The starting design is a 69-residue minibinder with three helices, modelled against glutaredoxin 2 from Pseudomonadota. Its first helix and the following loop lie against a helical surface of the target, while its third helix and C-terminus reach the region around the target's N-terminal cysteine. All structures and binding effects described here are computed estimates that would need to be confirmed by experiment.

Target sequence: MHLYVYDHCPFCVKARMIFGLDQQPVDASFLLNDDEETPNKLIGKKMLPILVKDDNSAMGESLDIINYVESLSASPRLSRESSKDLAQWLTDVGTYINQLLLPIMPTTDFAEFSTASARDYYSAKKQAYIGDFGPLRAARASLVEKINHDLTRLVDIIQSPHAVNGTLSYDDIHLFPLLRNLTLVNEITWPTPVAALRDSLSTQSGVPLLFDLAH

Starting binder sequence: RRFRRFRNDNLRRRLEFLAEQFERAFEKGLLSPEELDAFERLSSYLDSNEDFGEDDEDFIEYLRQFMFS

Modelled complex:
């Protein structure tokens, strides 16, 4: 099987996680962010992740890919247990976290941004969604204060150092990509239980953290 | 219905936030044909008086993939 991804993209990370968690072999390729041809040829739209299955059929959408990989396992790892407190936490953080994270992506040494054209493509599209990056970069200190506070709230939601609900669930798939992207931000203050879960999910999934790219 | 209503209130807030972001990109003329279709579908969801169902989480994930890709 072959997976087409962006390394910065949290939805691509969700798809990458399940292959590691279920110990399913996969080859992965990073596409340039401005590559419209490859995704359109595979699934008829510009959207990643894309899984090409062993029969050469392609599928998109991260949750569909996860469900497919789980269906291949004799012992699926993910329970359907869900936390209402985590869902609310993700919703609260989701109202502002892109203002912090999206302006960082095109200035980070990701494969999908290795050309100026790919960086400009990403920046134009994302500024159209969330506003100009200049003011958002200037607001970094206040946005960091908000997420540092919200990370302290996450401590009471985490039930174990290995899985947010005590056993691996789709909640870990939804949470880890956000925690991973926060490792790009030097000013994050990591509560011990959050750091433990972050590290454990990285190890279990084989998806690396981004501290080496932090700025 | 009470359980669905609780979930619908949270889902509605998330969909309204996404709609604001899609509207911004729409005003700049930067939505692809697929994104325009998604925005029209999102607008129809928000204008309806229908209860949001279990499949609305899949729709939110679909919308967010445009924004994070």
């Amino acid at each position: 099987m072959h997976l087409y991804v962006y390394d910065h993209c949290p939805f691509c990370v969700k798809a990458r996680m399940i292959f590691g968690l279920d110990q399913q072999p996969v080859d992965a390729s990073f596409l340039l962010n401005d590559d419209e041809e490859t995704p359109n040829k595979l699934i008829g739209k510009k959207m990643l992740p894309i899984l090409v299955k062993d029969d050469n059929s392609a599928m998109g959408e991260s949750l569909d890919i996860i469900n497919y990989v789980e269906s291949l396992s004799a012992s699926p790892r993910l329970s359907r247990e869900s936390s209402k407190d985590l869902a609310q936490w993700l919703t609260d953080v989701g109202t502002y976290i892109n203002q912090l994270l999206l302006p960082i992506m095109p200035t980070t040494d990701f494969a999908e941004f290795s050309t100026a054209s790919a960086r400009d493509y990403y920046s134009a599209k994302k500024q159209a969604y969330i506003g100009d990056f200049g003011p958002l970069r200037a607001a970094r200190a206040s946005l960091v204060e908000k997420i540092n506070h919200d990370l302290t709230r996450l401590v009471d939601i985490i039930q174990s150092p290995h899985a947010v609900n005590g056993t691996l669930s789709y909640d870990d798939i939804h949470l880890f990509p956000l925690l991973r992207n926060l490792t790009l931000v030097n000013e994050i203050t990591w509560p011990t239980p959050v750091a433990a879960l972050r590290d454990s999910l990285s190890t279990q999934s084989g998806v690396p953290l981004l501290f080496d790219l932090a700025h | 219905r009470r359980f669905r209503r609780f979930r619908n209130d949270n889902l509605r807030r998330r969909l309204e936030f996404l709609a604001e972001q899609f509207e911004r990109a729409f005003e700049k003329g930067l939505l692809s044909p697929e994104e325009l279709d998604a925005f029209e579908r999102l607008s129809s969801y928000l204008d309806s008086n229908e209860d949001f169902g279990e499949d609305d989480e899949d729709f939110i994930e679909y919308l967010r993939q445009f924004m994070f890709s």

Binder residues from Q21 to E35 gather around target K125, A128 and Y129. The binder's last nine residues meet target F11, K14, M47 and their neighbours. Each variant carries one substitution in the binder and is compared with the parent sequence, the best design up to that point.

The first variant, E61R, reverses the charge of a third-helix glutamate that packs against target F11 and L63 and forms a salt bridge with target K14. Predicted binding is essentially unchanged. The arginine only grazes target F11, L63 and H174, so the salt bridge appears dispensable in this setting.

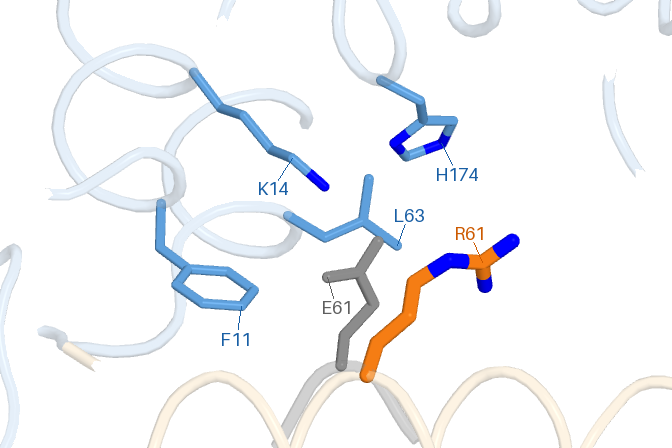
E61R is shown with the old side chain in gray, the new one in orange, and target F11, K14, L63 and H174 in blue. The close-ups each come from a single predicted structure, whose polar contacts are dashed; only those that persist from model to model count as bonds in the text.

Q65Y, one turn further on, replaces a glutamine that lies against target F11 and M47 and hydrogen-bonds to the backbone of target S62. The variant is level with the parent sequence by the score. Tyrosine keeps the packing, extends it to target L48 and bonds to that residue's backbone, apparently trading one polar anchor for another.

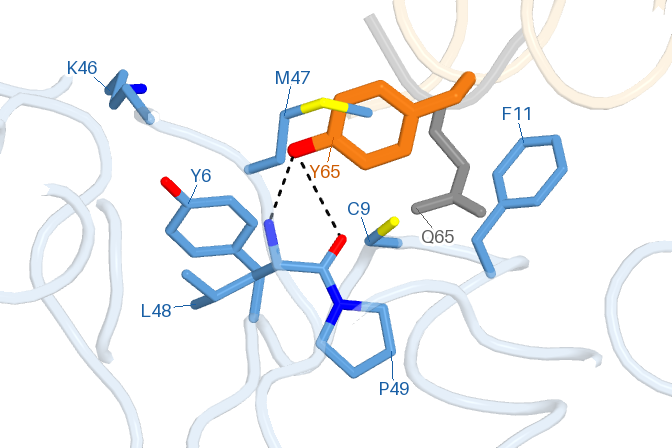
Q65Y is shown with target F11, M47, L48 and nearby residues.

F6Y adds a hydroxyl to a residue in the binder's N-terminal loop that has no persistent contact with the target. There is no appreciable predicted gain or loss. The tyrosine hydrogen-bonds to target Q88, but such a peripheral bond may be worth little more than the bonds to water it replaces.

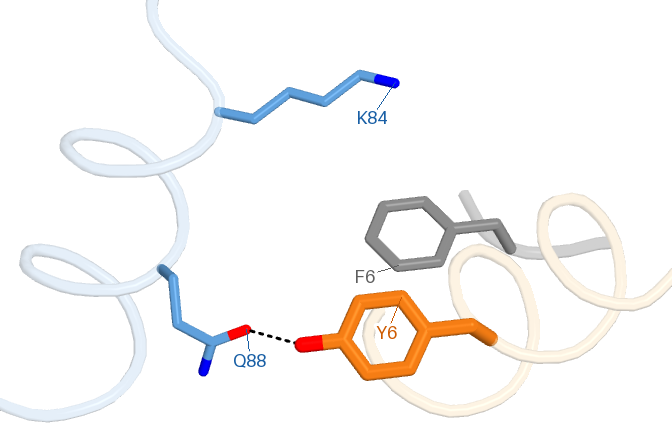
F6Y is shown with target K84 and Q88.

Near the end of the third helix, F68D removes a ring that packs against target P10, F11, N98 and L102, from a residue whose backbone bonds to target H8. The variant is expected to bind about as well as the parent sequence. Aspartate still touches target P10 and F11 and hydrogen-bonds to target N98, which may offset the lost hydrophobic surface.

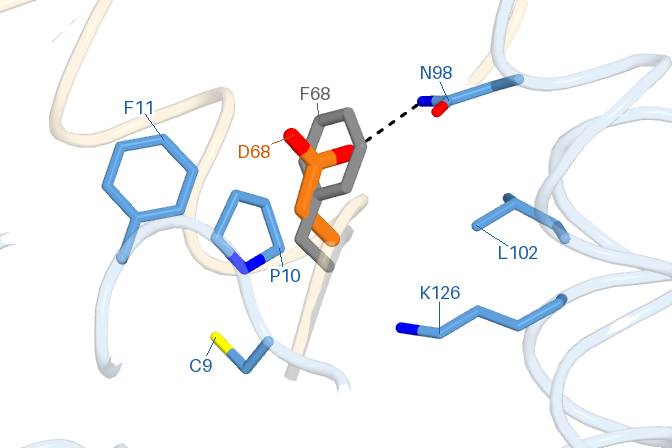
F68D is shown with target P10, F11, N98, L102 and their neighbours.

R24H shortens a first-helix arginine that lies across target A128, Y129 and I130 and bonds to the Y129 backbone. Again the predicted difference is negligible. Histidine makes only glancing contact with target Q127 through G131, suggesting that the arginine contributes little.

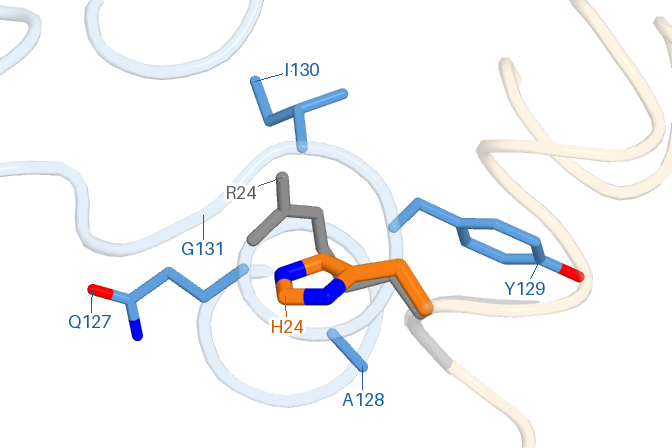
R24H is shown with target Q127 through G131.

E61T places a short, β-branched residue where glutamate meets target F11, K14 and L63. This variant is a poorer predicted binder, and its placement on the target is too uncertain to assign contacts. Since arginine is tolerated, the lost negative charge is an unlikely explanation on its own. Threonine's shorter reach and weaker preference for helices are more plausible causes.

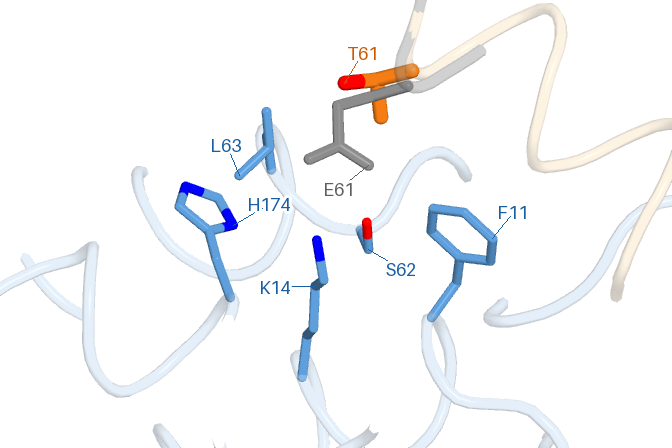
E61T is shown with target F11, K14, S62, L63 and H174.

In the second helix, E35Y replaces a glutamate that forms a salt bridge with target K125 and a hydrogen bond with target Y129. The score does not meaningfully separate it from the parent sequence. The new ring only brushes target Y129, while binder L30 takes over from L31 in packing against that residue. A neutral side chain therefore seems acceptable here.

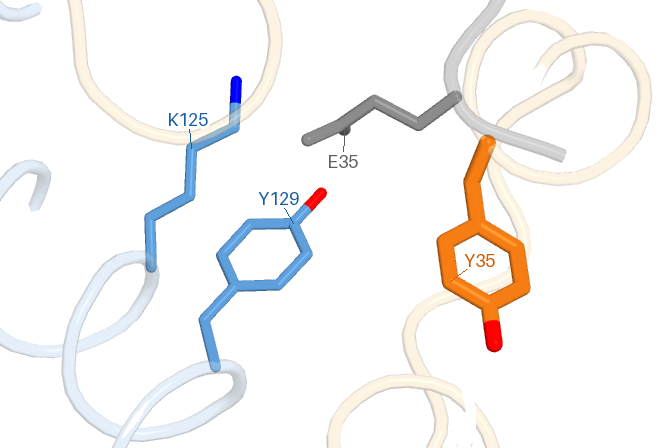
E35Y is shown with target K125 and Y129.

R13K keeps the positive charge of a first-helix residue that forms a salt bridge with target D92. Predicted binding holds steady. Lysine finds no lasting partner on the target, which implies that this salt bridge adds little. The starting design is still the parent sequence.

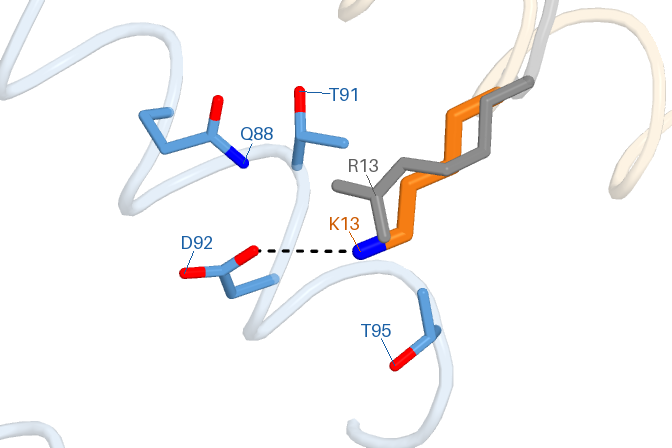
R13K is shown with target Q88, T91, D92 and T95.

Q65L puts a purely hydrophobic side chain in place of the glutamine that touches target F11 and M47 and bonds to the backbone of target S62. The predicted loss is large, and no reliable binding arrangement emerges. Glutamine and tyrosine can both donate a hydrogen bond to the target backbone, whereas leucine cannot, so this position probably needs a polar tip as well as packing surface.

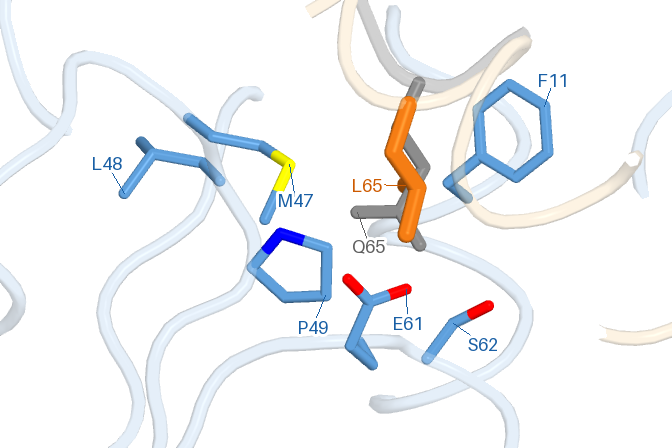
Q65L is shown with target F11, M47, L48, S62 and nearby residues.

M67W enlarges a third-helix residue that rests on target Y129 and bonds through its backbone to target K126. The variant is far inferior by the score. The complex cannot be modelled with confidence, but one possibility is that the rigid indole does not fit a space to which flexible methionine adapts.

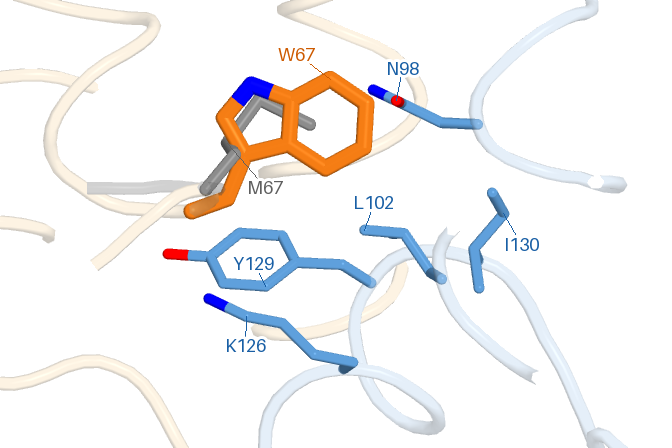
M67W is shown with target N98, L102, K126, Y129 and I130.

F22Y adds a hydroxyl to a first-helix ring that packs against target Y129. The variant is expected to be a much stronger binder and becomes the parent sequence. The ring keeps the same partner, and the hydroxyl makes no identified bond to the target. The changes lie at the binder's C-terminal end: Y62 gains a hydrogen bond to target K45, Q65 engages target E61 and S62 more closely, and F66, F68 and S69 give up some contacts. The tyrosine may help seat the third helix indirectly, although the local contacts do not explain so large a gain.

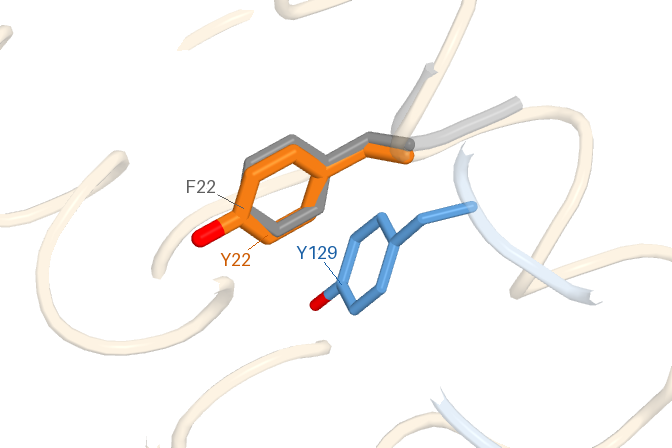
F22Y is shown with target Y129.

On this background, L31Q introduces an amide into the loop after the first helix, where leucine packs against target Y129. The result is a much poorer predicted binder. Glutamine still reaches target Y129, but binder Y62 loses its bond to target K45 and binder Q65 its bond to the target S62 backbone. Leucine's particular shape and nonpolar surface may help keep the two ends of the interface aligned.

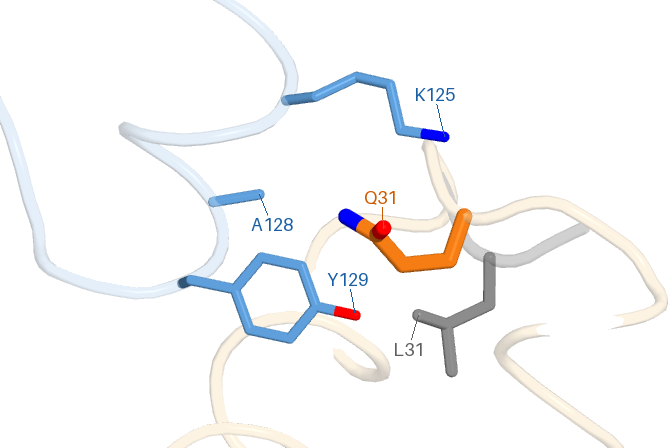
L31Q is shown with target K125, A128 and Y129.

Y62K replaces the third-helix tyrosine that hydrogen-bonds to target K45 and packs against target M47 and E61. Predicted binding falls sharply, leaving no dependable model of the complex. Lysine lacks the flat packing surface and would bring a positive charge near target K45, and either change could be responsible.

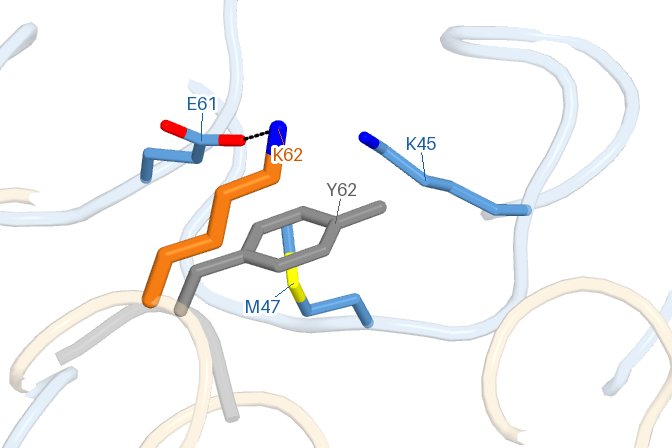
Y62K is shown with target K45, M47 and E61.

E61W substitutes a large aromatic residue for the glutamate next to target F11, K14 and L63. By the score, it is markedly inferior to the parent sequence. Tryptophan packs broadly against target F11, K14, S62, L63, I66 and H174 and hydrogen-bonds to target S62. However, the bonds from binder N10 to target T91 and from binder Y62 to target K45 disappear, so the ring may shift the whole binder. Taken with the arginine and threonine variants, this suggests a preference for a long, flexible, polar side chain.

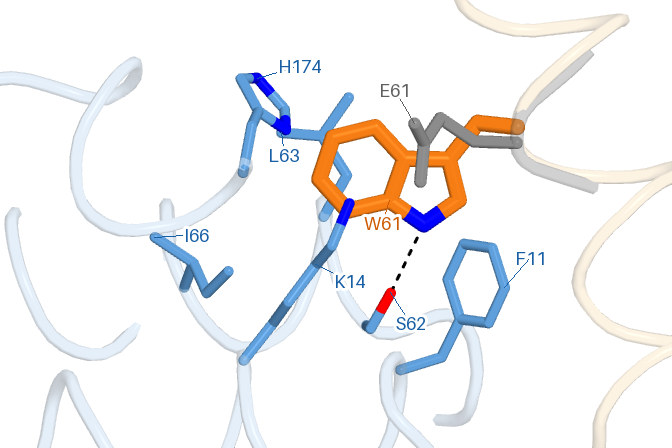
E61W is shown with target F11, K14, S62, L63, I66 and H174.

E35R reverses the charge of the glutamate paired with target K125 and hydrogen-bonded to target Y129. The variant is expected to be a far weaker binder. Arginine bonds to the backbone of target K46 but sits close to the positive target K125, and binder K28, L30 and E34 all lose contacts. Because neutral tyrosine is tolerated, albeit in the starting design, repulsion is a likelier cause than loss of the salt bridge.

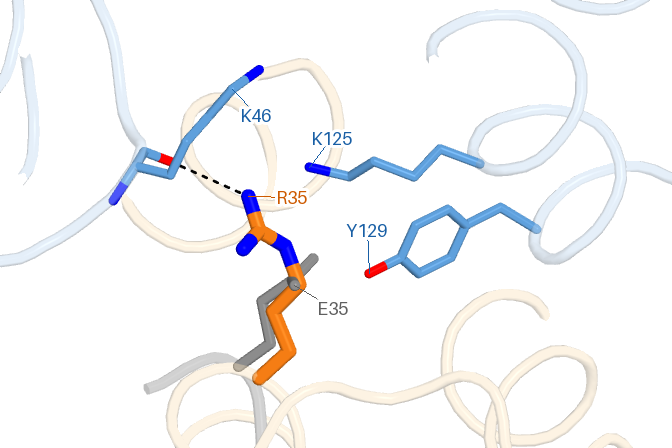
E35R is shown with target K46, K125 and Y129.

L30A trims a loop residue that packs against target A128 and bonds through its backbone to target K125. This gives a predicted gain, and the substitution joins F22Y in the parent sequence. Alanine keeps the backbone bond and gives up the packing. Elsewhere, binder F3 touches target K84 and binder Q21 leaves target Y129. The smaller side chain may let the loop settle more easily, though the contacts offer no clear explanation.

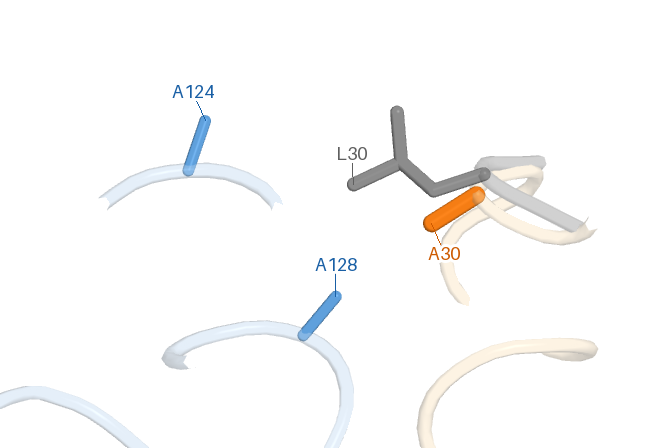
L30A is shown with target A124 and A128.

At the next position, L31I exchanges the leucine on target Y129 for its β-branched isomer. A large predicted loss follows. Isoleucine makes no sustained contact with the target, and binder S69 loses its interactions with target K46 and M47. Hydrophobicity alone is thus insufficient, and the glutamine and isoleucine variants together point to a need for leucine's shape as well.

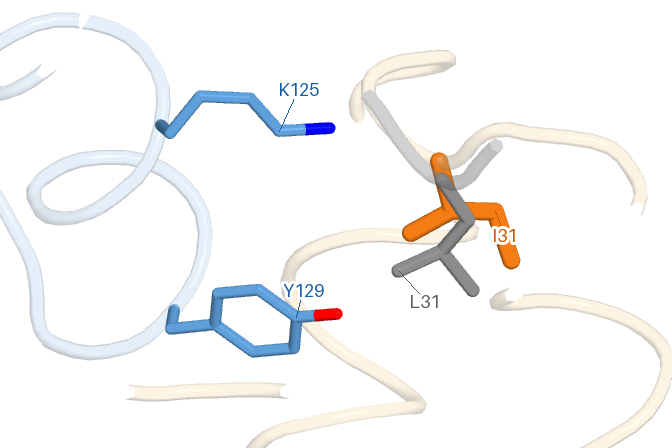
L31I is shown with target K125 and Y129.

R64Q neutralizes a third-helix arginine that packs against target F11 and lies near the positive target K14. The variant is a better predicted binder and is carried forward. Glutamine keeps the F11 contact without the like-charge pairing. Binder E61 also gains a hydrogen bond to target H174 and binder R13 packs against target T91, while binder F3 leaves target K84. Relief of repulsion probably contributes, although the same pairing disappears in E61R and Q65Y with no net benefit.

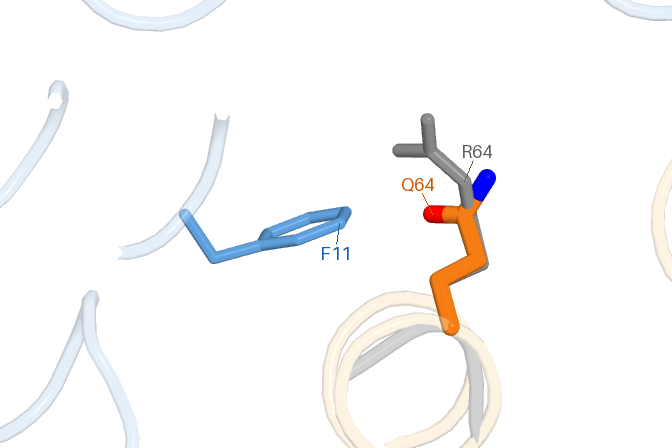
R64Q is shown with target F11.

The best design overall combines F22Y, L30A and R64Q. It is far superior to the starting design by the score, and its interface is predicted with confidence.

Final binder sequence: RRFRRFRNDNLRRRLEFLAEQYERAFEKGALSPEELDAFERLSSYLDSNEDFGEDDEDFIEYLQQFMFS

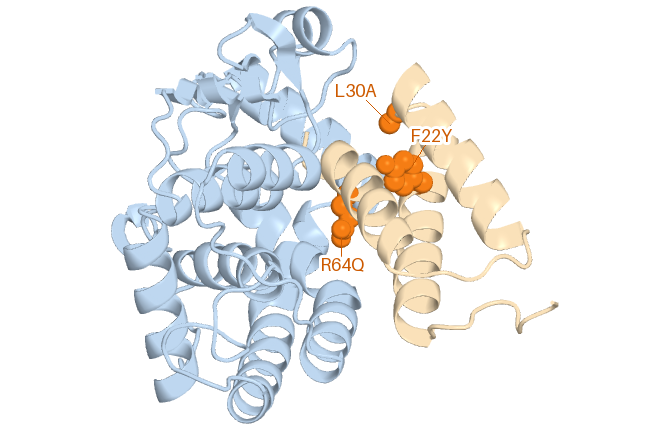
The whole final complex is shown with the target in pale blue, the binder in pale orange, and the side chains that differ from the start as orange spheres.

The predictions favor a binder that holds two patches of this target together. Around target Y129, they favor tyrosine over phenylalanine at binder position 22, leucine at 31 and methionine rather than tryptophan at 67. Alanine is preferred to leucine at binder position 30, whose backbone bonds to target K125. Around target F11 and M47, they favor a long, flexible, polar residue at binder position 61, tyrosine at 62, neutral glutamine at 64, and a side chain at 65 that can both pack and hydrogen-bond to the target backbone. Binder positions 6, 13, 24 and 68 appear more permissive, though each is tested with only one alternative.

The models argue against positive charge at binder positions 35, 62 and 64, which lie near target K125, K45 and K14, respectively. They also disfavor tryptophan at binder positions 61 and 67, β-branching at 31 and 61, glutamine at 31 and a purely hydrophobic residue at 65. Added contacts alone do not improve predicted binding here, and the favored substitutions are modest ones that preserve the packing around target Y129 and F11.